The target was the bacterial quinol monooxygenase YgiN, possibly just one domain of it, and the binder was a nanobody (VHH) of 122 residues.

Target sequence: MIKVIAKSFPKEGKVENILELSKELVKETLKENGCIKYEMYQDIKDPNVLIMIEEWETIEDLNSHMASEHFKRIVPKIGEYREKDSEISVCKKLI

Starting nanobody: QVQLQESGGGLVQPGGSLRLSCSASGSLSGLLSIGWYRQALGKQRELVANILFDGSIKYIDSVKGRFTISRDNAKNMVYLQMNSLKPEDTAVYFCNAWVLEKSRYGGYREYWGQGTQVTVSS

Structure prediction before any mutation:
């Protein structure tokens, strides 16, 4: 099981733009084989911090996700609304 | 930026052996997986063997026991030792890596080598 924690930083006033694009990304991603969890969260203290929490059965399932039509179409559009580089952790469970 | 270069392909008789090498240049910090794919004429590219970021190794069933993937981290080299070769192993073999890099556009980068031909024929 692979955990992904992806923190992103919207441009000021652009959270809703990212959320609209993310709805389709989440819908299509949840149909993928090996997708266990794919959910977006907002930081309580800083509404300009969005966090995607992902769980994948295998790294190959994550690789397939990153190569998918919906990822390649939608993620660059989301990137236009980000202020700076995302912080992404790809993790193996230890406990 | 990562660049991948394969070598070691060639013509071999059935039952023979070849060792493919993949030289990686650039930073492999953030490596998620590195390994080998192959594409036979008229077929889709398929995974052959992969080394994952936790060191675990995966093979497709048709090569288990015959092929061995290994990595030399000091030299940034990945090898595919191919033994007991069969005509069905004839394909172009590609080195592939997925790397997590900083980006506001997702951060995942896929890299491919140019491929090396392996032909198993009498």
């Amino acid at each position: 099981m692979i955990k992904v924690i992806a923190k992103s930083f919207p441009k000021e006033g652009k959270v809703e733009n990212i959320l609209e694009l993310s709805k389709e990304l989440v819908k299509e991603t949840l149909k993928e084989n090996g997708c266990i969890k794919y959910e977006m969260y907002q930081d309580i203290k800083d509404p300009n911090v969005l966090i995607m929490i992902e769980e994948w059965e295998t790294i190959e399932d994550l690789n397939s996700h990153m190569a998918s039509e919906h990822f390649k179409r939608i993620v660059p559009k989301i990137g236009e609304y980000r202020e700076k580089d995302s912080e992404i952790s790809v993790c193996k469970k230890l406990i | 930026q990562v660049q991948l270069q394969e070598s070691g392909g060639g013509l071999v008789q059935p039952g023979g052996s070849l060792r493919l090498s993949c030289s990686a240049s650039g930073s492999l910090s953030g490596l998620l997986s590195i390994g080998w794919y192959r594409q036979a004429l008229g077929k889709q590219r398929e995974l052959v063997a992969n080394i994952l970021f936790d060191g675990s190794i995966k093979y497709i069933d048709s090569v288990k026991g015959r092929f061995t993937i290994s990595r030399d981290n000091a030299k940034n080299m990945v090898y595919l030792q191919m033994n007991s070769l069969k005509p069905e192993d004839t394909a172009v073999y590609f080195c592939n890596a997925w790397v997590l890099e900083k980006s506001r556009y997702g951060g995942y980068r896929e890299y491919w080598g140019q491929g090396t031909q392996v032909t198993v024929s009498s």

The site on YgiN took in a helical stretch from I59 to M66, another around P76 to E80, a loop from R82 to S86 and a strand carrying I88 and V90. The nanobody's CDR2 sat near I59 and E60, while CDR3 reached across most of the rest. Numbering runs sequentially along each chain and follows no antibody scheme. All the structures and outcomes here were predicted by computer, and none was measured.

## Mutant 1: Y105V

Predicted affinity after Y105V stood below that of the starting design. In CDR3, the tyrosine had lain against the target's P76, G79 and E80, whereas valine only grazed that area. Glycine leaves a flat spot on a helix, which a ring probably covers better than a short, branched side chain.

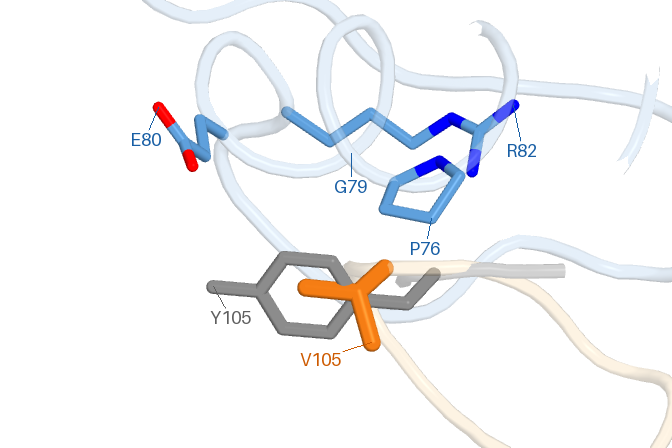
Y105V beside the target's P76, G79, E80 and R82, with the old side chain gray, the new one orange and target residues blue. These views use one predicted model apiece and draw its polar contacts as dashes; only those that persist from model to model count as bonds in the text.

## Mutant 2: L52A, W98L, Y108W

Judged against the current lead, still the starting design, this mutant's modelled hold on the target was looser. In CDR2, A52 still touched the target's I59. In CDR3, L98 kept N63 but lost M66 and A67, while W108 kept M66 but lost F71 and I88. Thinner nonpolar packing was a plausible cause, though no single replacement could be blamed.

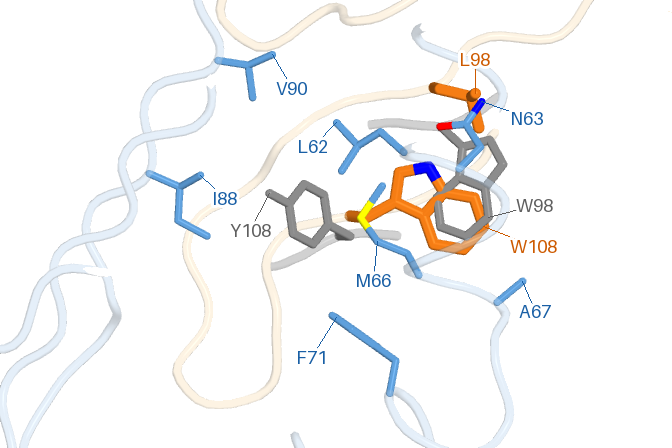
Y108W and W98L near the target's N63, M66, A67, F71 and I88.

## Mutant 3: Y105R

Following Y105R, the complex was predicted to be less stable. Arginine formed a salt bridge with the target's E80 but gave up the ring's packing, and the backbone hydrogen bond from binder S103 to target S86 disappeared. An exposed ion pair competes with water, so it may have been a poor trade.

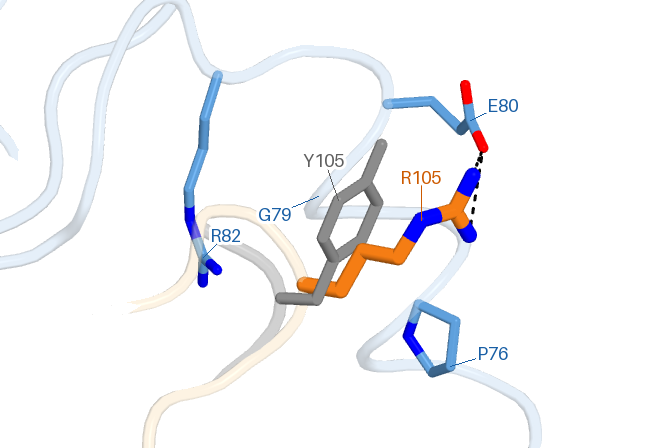
Y105R with the target's P76, G79, E80 and R82.

## Mutant 4: K102N

Computed engagement of the target by the K102N mutant persisted about unchanged, and the lead was kept. This CDR3 lysine had rested on the target's D85 without a salt bridge, and asparagine rested on S86 instead. The positive charge seemed to contribute little.

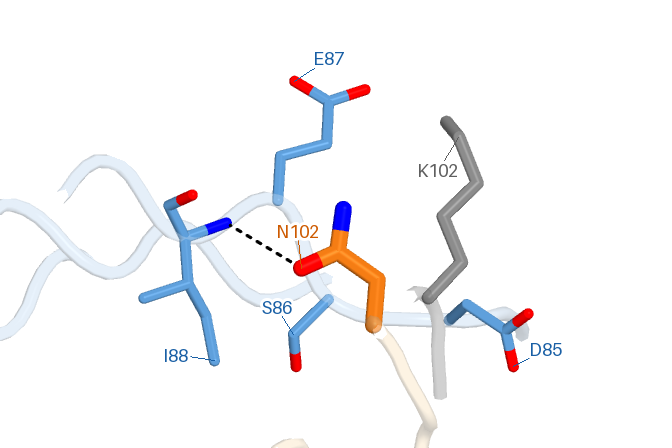
K102N beside target residues D85 to I88.

## Mutant 5: W98E, S103N, R104E

Expected affinity after these replacements stood far below the current lead's, and the model could not place the nanobody reliably. W98 had covered the target's N63, M66 and A67, while S103 and R104 had hydrogen-bonded along its R82 to S86 loop. Putting acids near nonpolar M66 and acidic D85 may both have hurt.

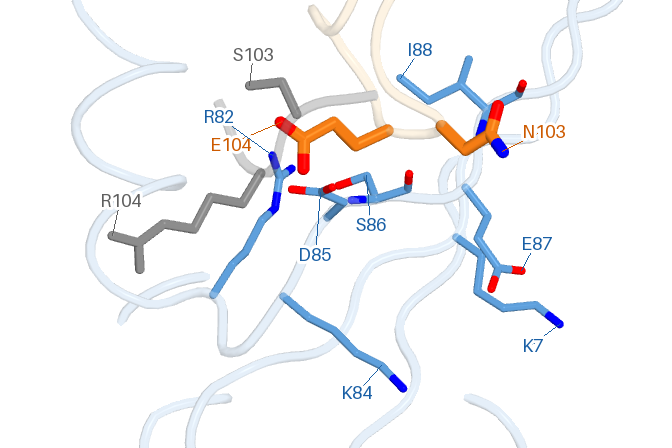
R104E and S103N laid onto the earlier design's pose, near the target's R82, K84, D85 and S86.

## Mutant 6: F53A

Compared with the current lead, the F53A mutant had a firmer predicted hold, and it became the new lead. The CDR2 phenylalanine had touched the target's I2, I59 and K92, while alanine merely brushed I59. However, binder L52 now reached E60 and binder D54 reached I59. Removing the ring may have let the loop settle closer.

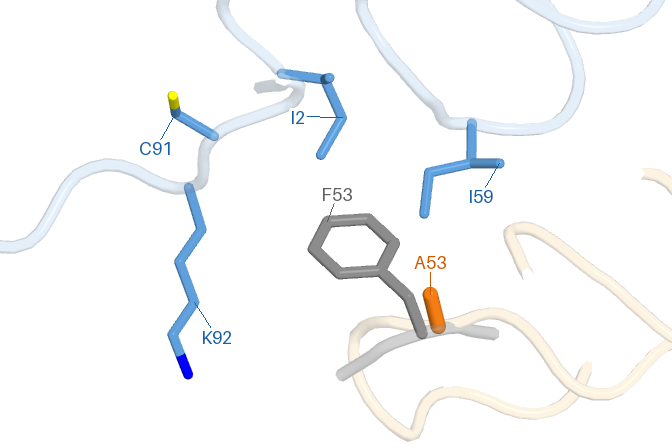
F53A among the target's I2, I59, C91 and K92.

## Mutant 7: K102P

Following K102P, the modelled complex was more stable, so proline was carried forward alongside A53. It hardly met the target's D85 and S86, and binder Y105 lost touch with P76, so the contacts did not explain the gain. Proline restricts the backbone and might have helped CDR3 hold its shape.

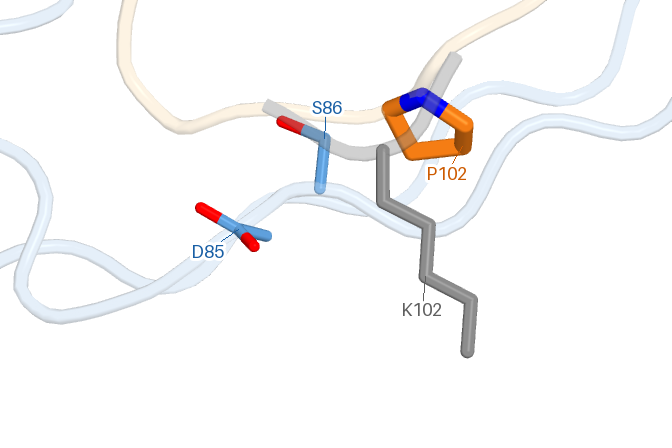
K102P next to the target's D85 and S86.

## Mutant 8: W98F

Predicted engagement waned with W98F. The smaller ring kept the target's N63 and A67 but no longer reached M66. Binder Y108 gained a hydrogen bond to the M66 backbone while losing I88. In this setting, tryptophan's breadth apparently covered the helix better.

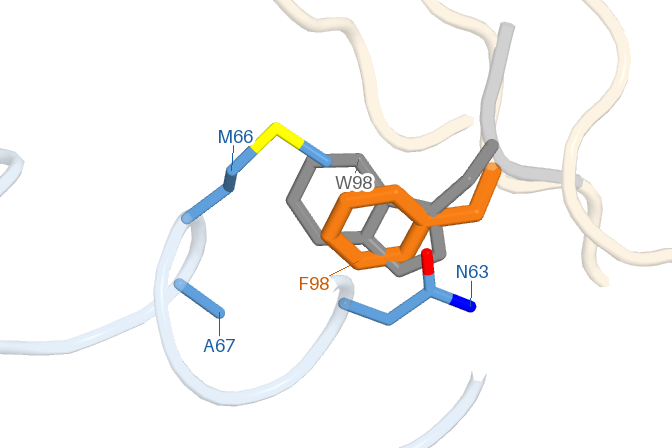
W98F against the target's N63, M66 and A67.

## Mutant 9: Y108F

Computed affinity after Y108F fell below that of the current lead. Without its hydroxyl, the ring kept the target's M66 and I88 and exchanged F71 for V90. CDR2 also lost the contacts with E60 and I59 that had come with F53A, so the cost may have arisen away from the replacement itself.

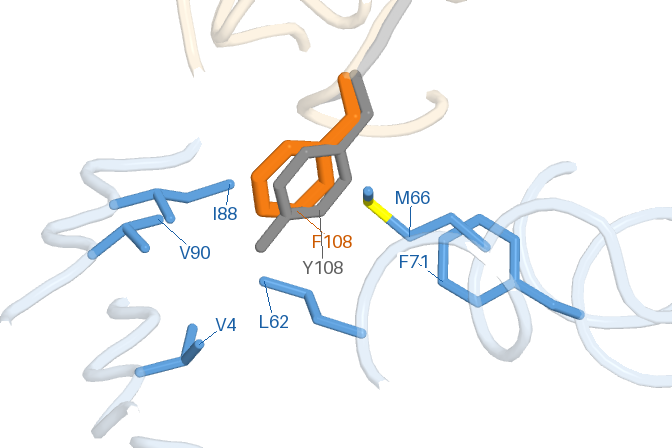
Y108F among the target's M66, F71, I88 and V90.

## Mutant 10: L52F, W98F, Y108F

This mutant's predicted hold was neither firmer nor looser than the current lead's, and it was not adopted. F52 touched the target's I59 and E60 as leucine had, F98 lay on N63 and M66, and F108 lay on M66 and I88. At E60, a salt bridge from binder K58 appeared while the hydrogen bond from binder N50 vanished. W98F and Y108F had each been unfavorable alone, so either they suited each other or L52F compensated.

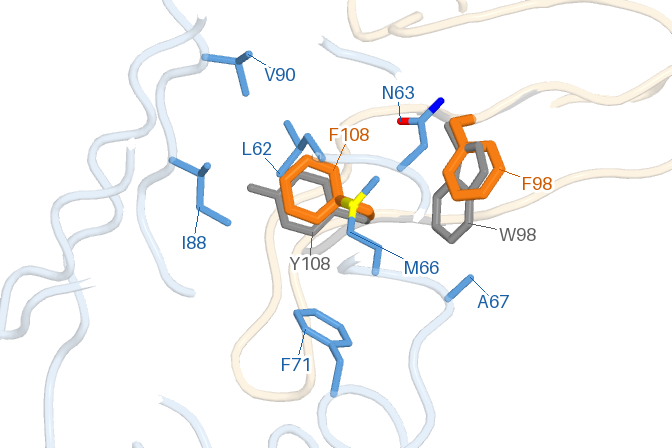
Y108F and W98F near the target's N63, M66, F71 and I88.

## Mutant 11: L100Y, S103K, Y105F

Following these CDR3 replacements, the complex was predicted to be far less stable, with no trustworthy binding pose. L100 had sat on the target's I88, S103 had paired with the S86 backbone, and Y105 had covered G79 and E80. Larger side chains at 100 and 103 might have crowded the target, but the effects could not be separated.

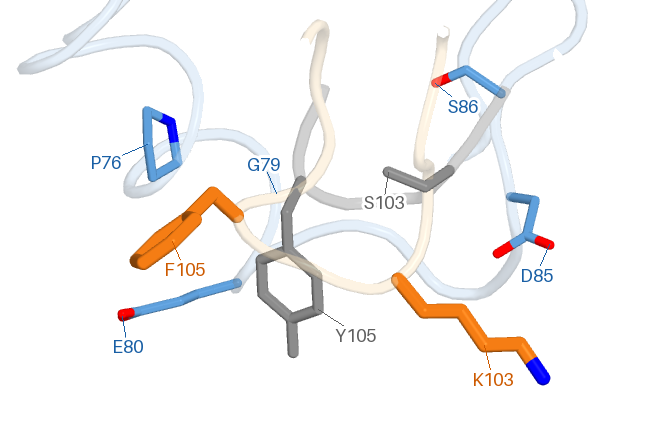
Y105F and S103K with the target's P76, G79, E80, D85 and S86.

## Mutant 12: W98F, Y108F, E110S

Modelled engagement of the target intensified greatly, and this mutant became the current lead. In CDR3, E110 had made no lasting contact, but S110 hydrogen-bonded to the target's N63, which binder S33 released. F98 now spanned I59, L62, N63 and M66, while F108 met L62, M66 and V90. Binder D54 and K58 also gained salt bridges with the target's K92 and E60, respectively.

A small, neutral serine may have let both rings settle further into the nonpolar patch around L62. E110S was never tried alone, however, so the credit went to the combination.

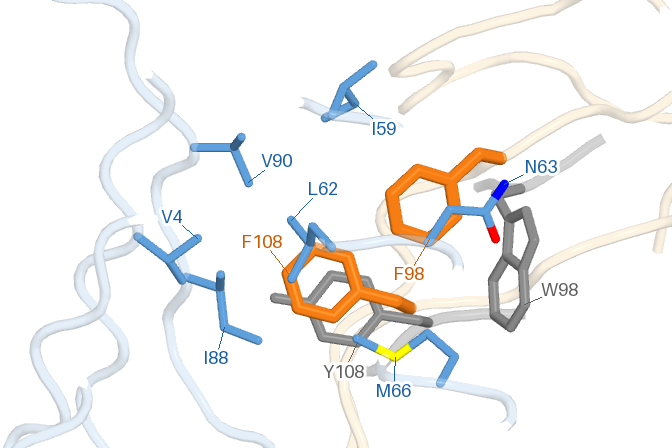
Y108F and W98F among the target's I59, L62, N63, M66 and V90.

## Mutant 13: F98Y

Predicted affinity after F98Y stood far below that of the current lead. Tyrosine touched the same target residues as phenylalanine and even added a hydrogen bond to the L62 backbone, so the contacts alone did not account for the drop. Burying a hydroxyl there may have cost more than the bond returned.

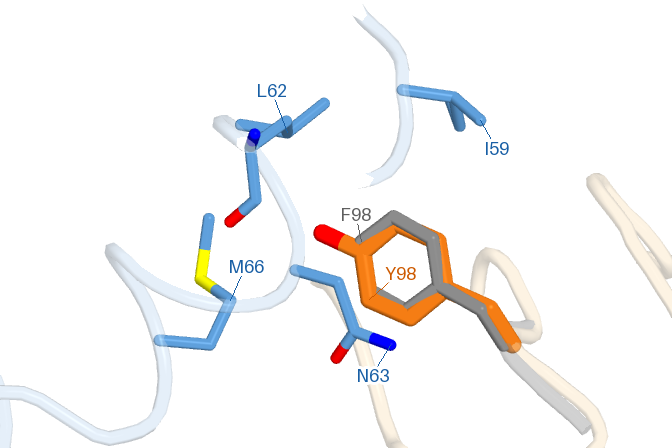
F98Y against the target's I59, L62, N63 and M66.

## Mutant 14: Y105F

Judged against the current lead, the Y105F mutant's computed hold was about the same, and tyrosine stayed. Either ring covered the target's P76, G79 and E80. Taken with the valine and arginine results, this suggested that the ring mattered and the hydroxyl did not. It also made L100Y and S103K the likelier culprits in mutant 11, although the background differed.

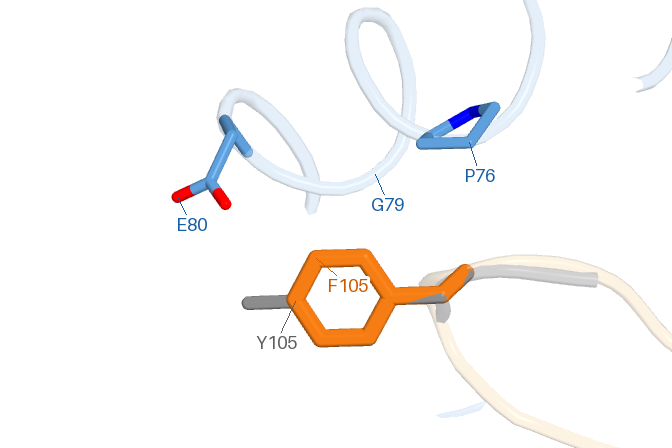
Y105F over the target's P76, G79 and E80.

## Mutant 15: P102K

With lysine restored by P102K, the modelled complex was about equally stable, and proline was retained. Lysine rested on the target's D85 again, binder F108 gained V4 and I88, and binder L100 lost V90. Proline's earlier advantage seemed to depend on the rest of the interface.

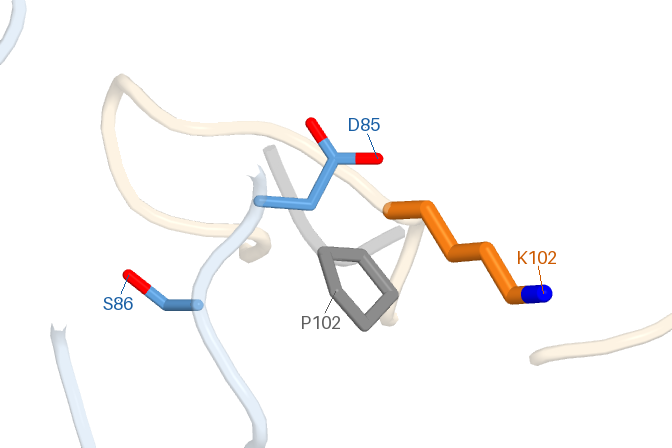
P102K beside the target's D85 and S86.

## Mutant 16: N50Y, S103I, R104Q

Predicted engagement by this mutant waned sharply. In CDR2, Y50 touched the target's I59 but gave up asparagine's hydrogen bond to E60. I103, like serine in this lead, only skimmed the target loop. Q104 kept a backbone hydrogen bond to D85 but lost arginine's bonds to R82 and its packing on R82 and K84. Those polar anchors probably outweighed any repulsion between R104 and the target's K11.

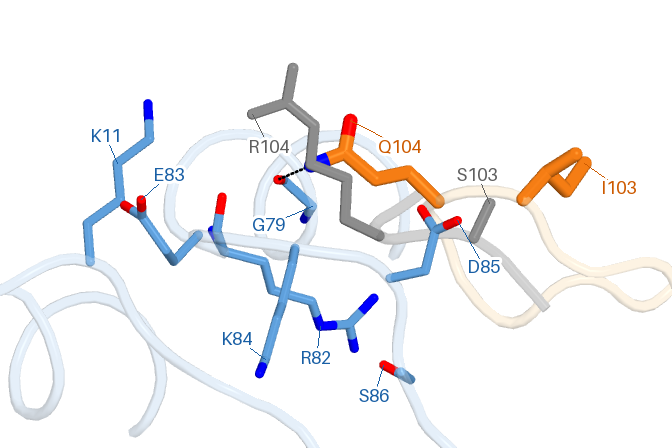
R104Q and S103I near the target's K11, R82, K84, D85 and S86.

## Mutant 17: L32W

Expected affinity after L32W dropped far below the current lead's, and no dependable pose emerged. The CDR1 leucine had fitted against the target's V90. Tryptophan is also nonpolar, but was probably too bulky for that space.

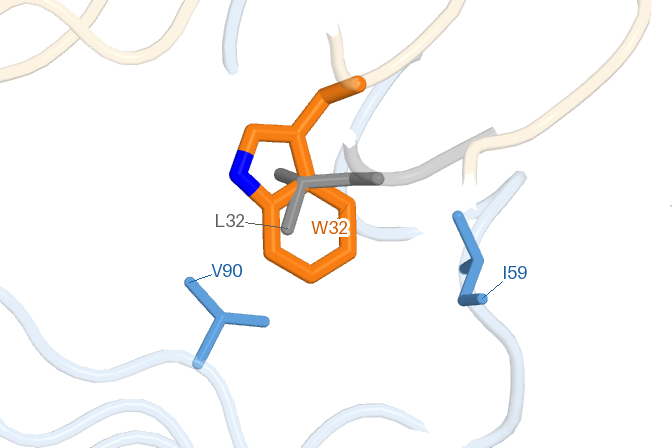
L32W near the target's I59 and V90.

## Mutant 18: F98A

The F98A mutant's predicted hold was far looser than the current lead's. Alanine kept only the target's N63, abandoning I59, L62 and M66, and new contacts from binder F108 to V4 and I88 did not make up for it. The phenyl ring appeared to fill a space that a methyl group could not.

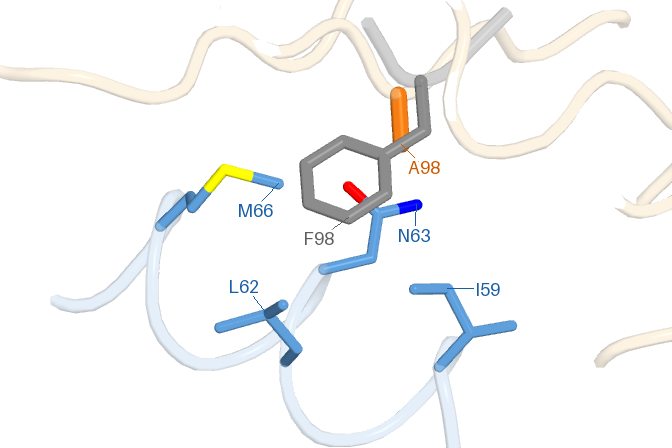
F98A with the target's I59, L62, N63 and M66.

## What the predictions favored

The best design overall was mutant 12, carrying F53A, W98F, K102P, Y108F and E110S. It was predicted to bind far better than the start, with a confidently modelled interface.

Final sequence: QVQLQESGGGLVQPGGSLRLSCSASGSLSGLLSIGWYRQALGKQRELVANILADGSIKYIDSVKGRFTISRDNAKNMVYLQMNSLKPEDTAVYFCNAFVLEPSRYGGFRSYWGQGTQVTVSS

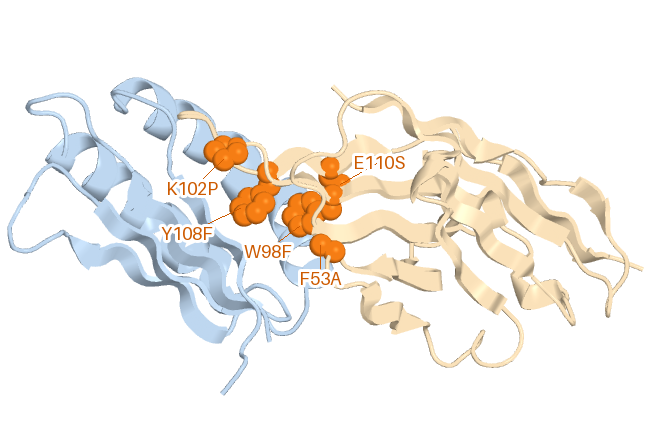
The whole final complex, with the target pale blue, the binder pale orange and side chains that differ from the start as orange spheres.

The predictions favored nonpolar coverage of the target's I59, L62, M66, I88 and V90. The binder supplied it through leucines at 32, 52 and 100 and phenylalanines at 98 and 108, with those rings paying off only in company with S110, which bonded to the target's N63. An aromatic ring at binder 105 suited the helix around G79, alanine beat phenylalanine at 53, and 102 was fairly tolerant.

Around that core, the best design kept binder R104 on the target's R82 to D85 loop, N50 and K58 on E60, and D54 on K92, though these were never tested singly. The predictions argued against tryptophan at binder 32, against shrinking F98 or giving it a hydroxyl, and against trading the ring at 105 for a short or positively charged side chain.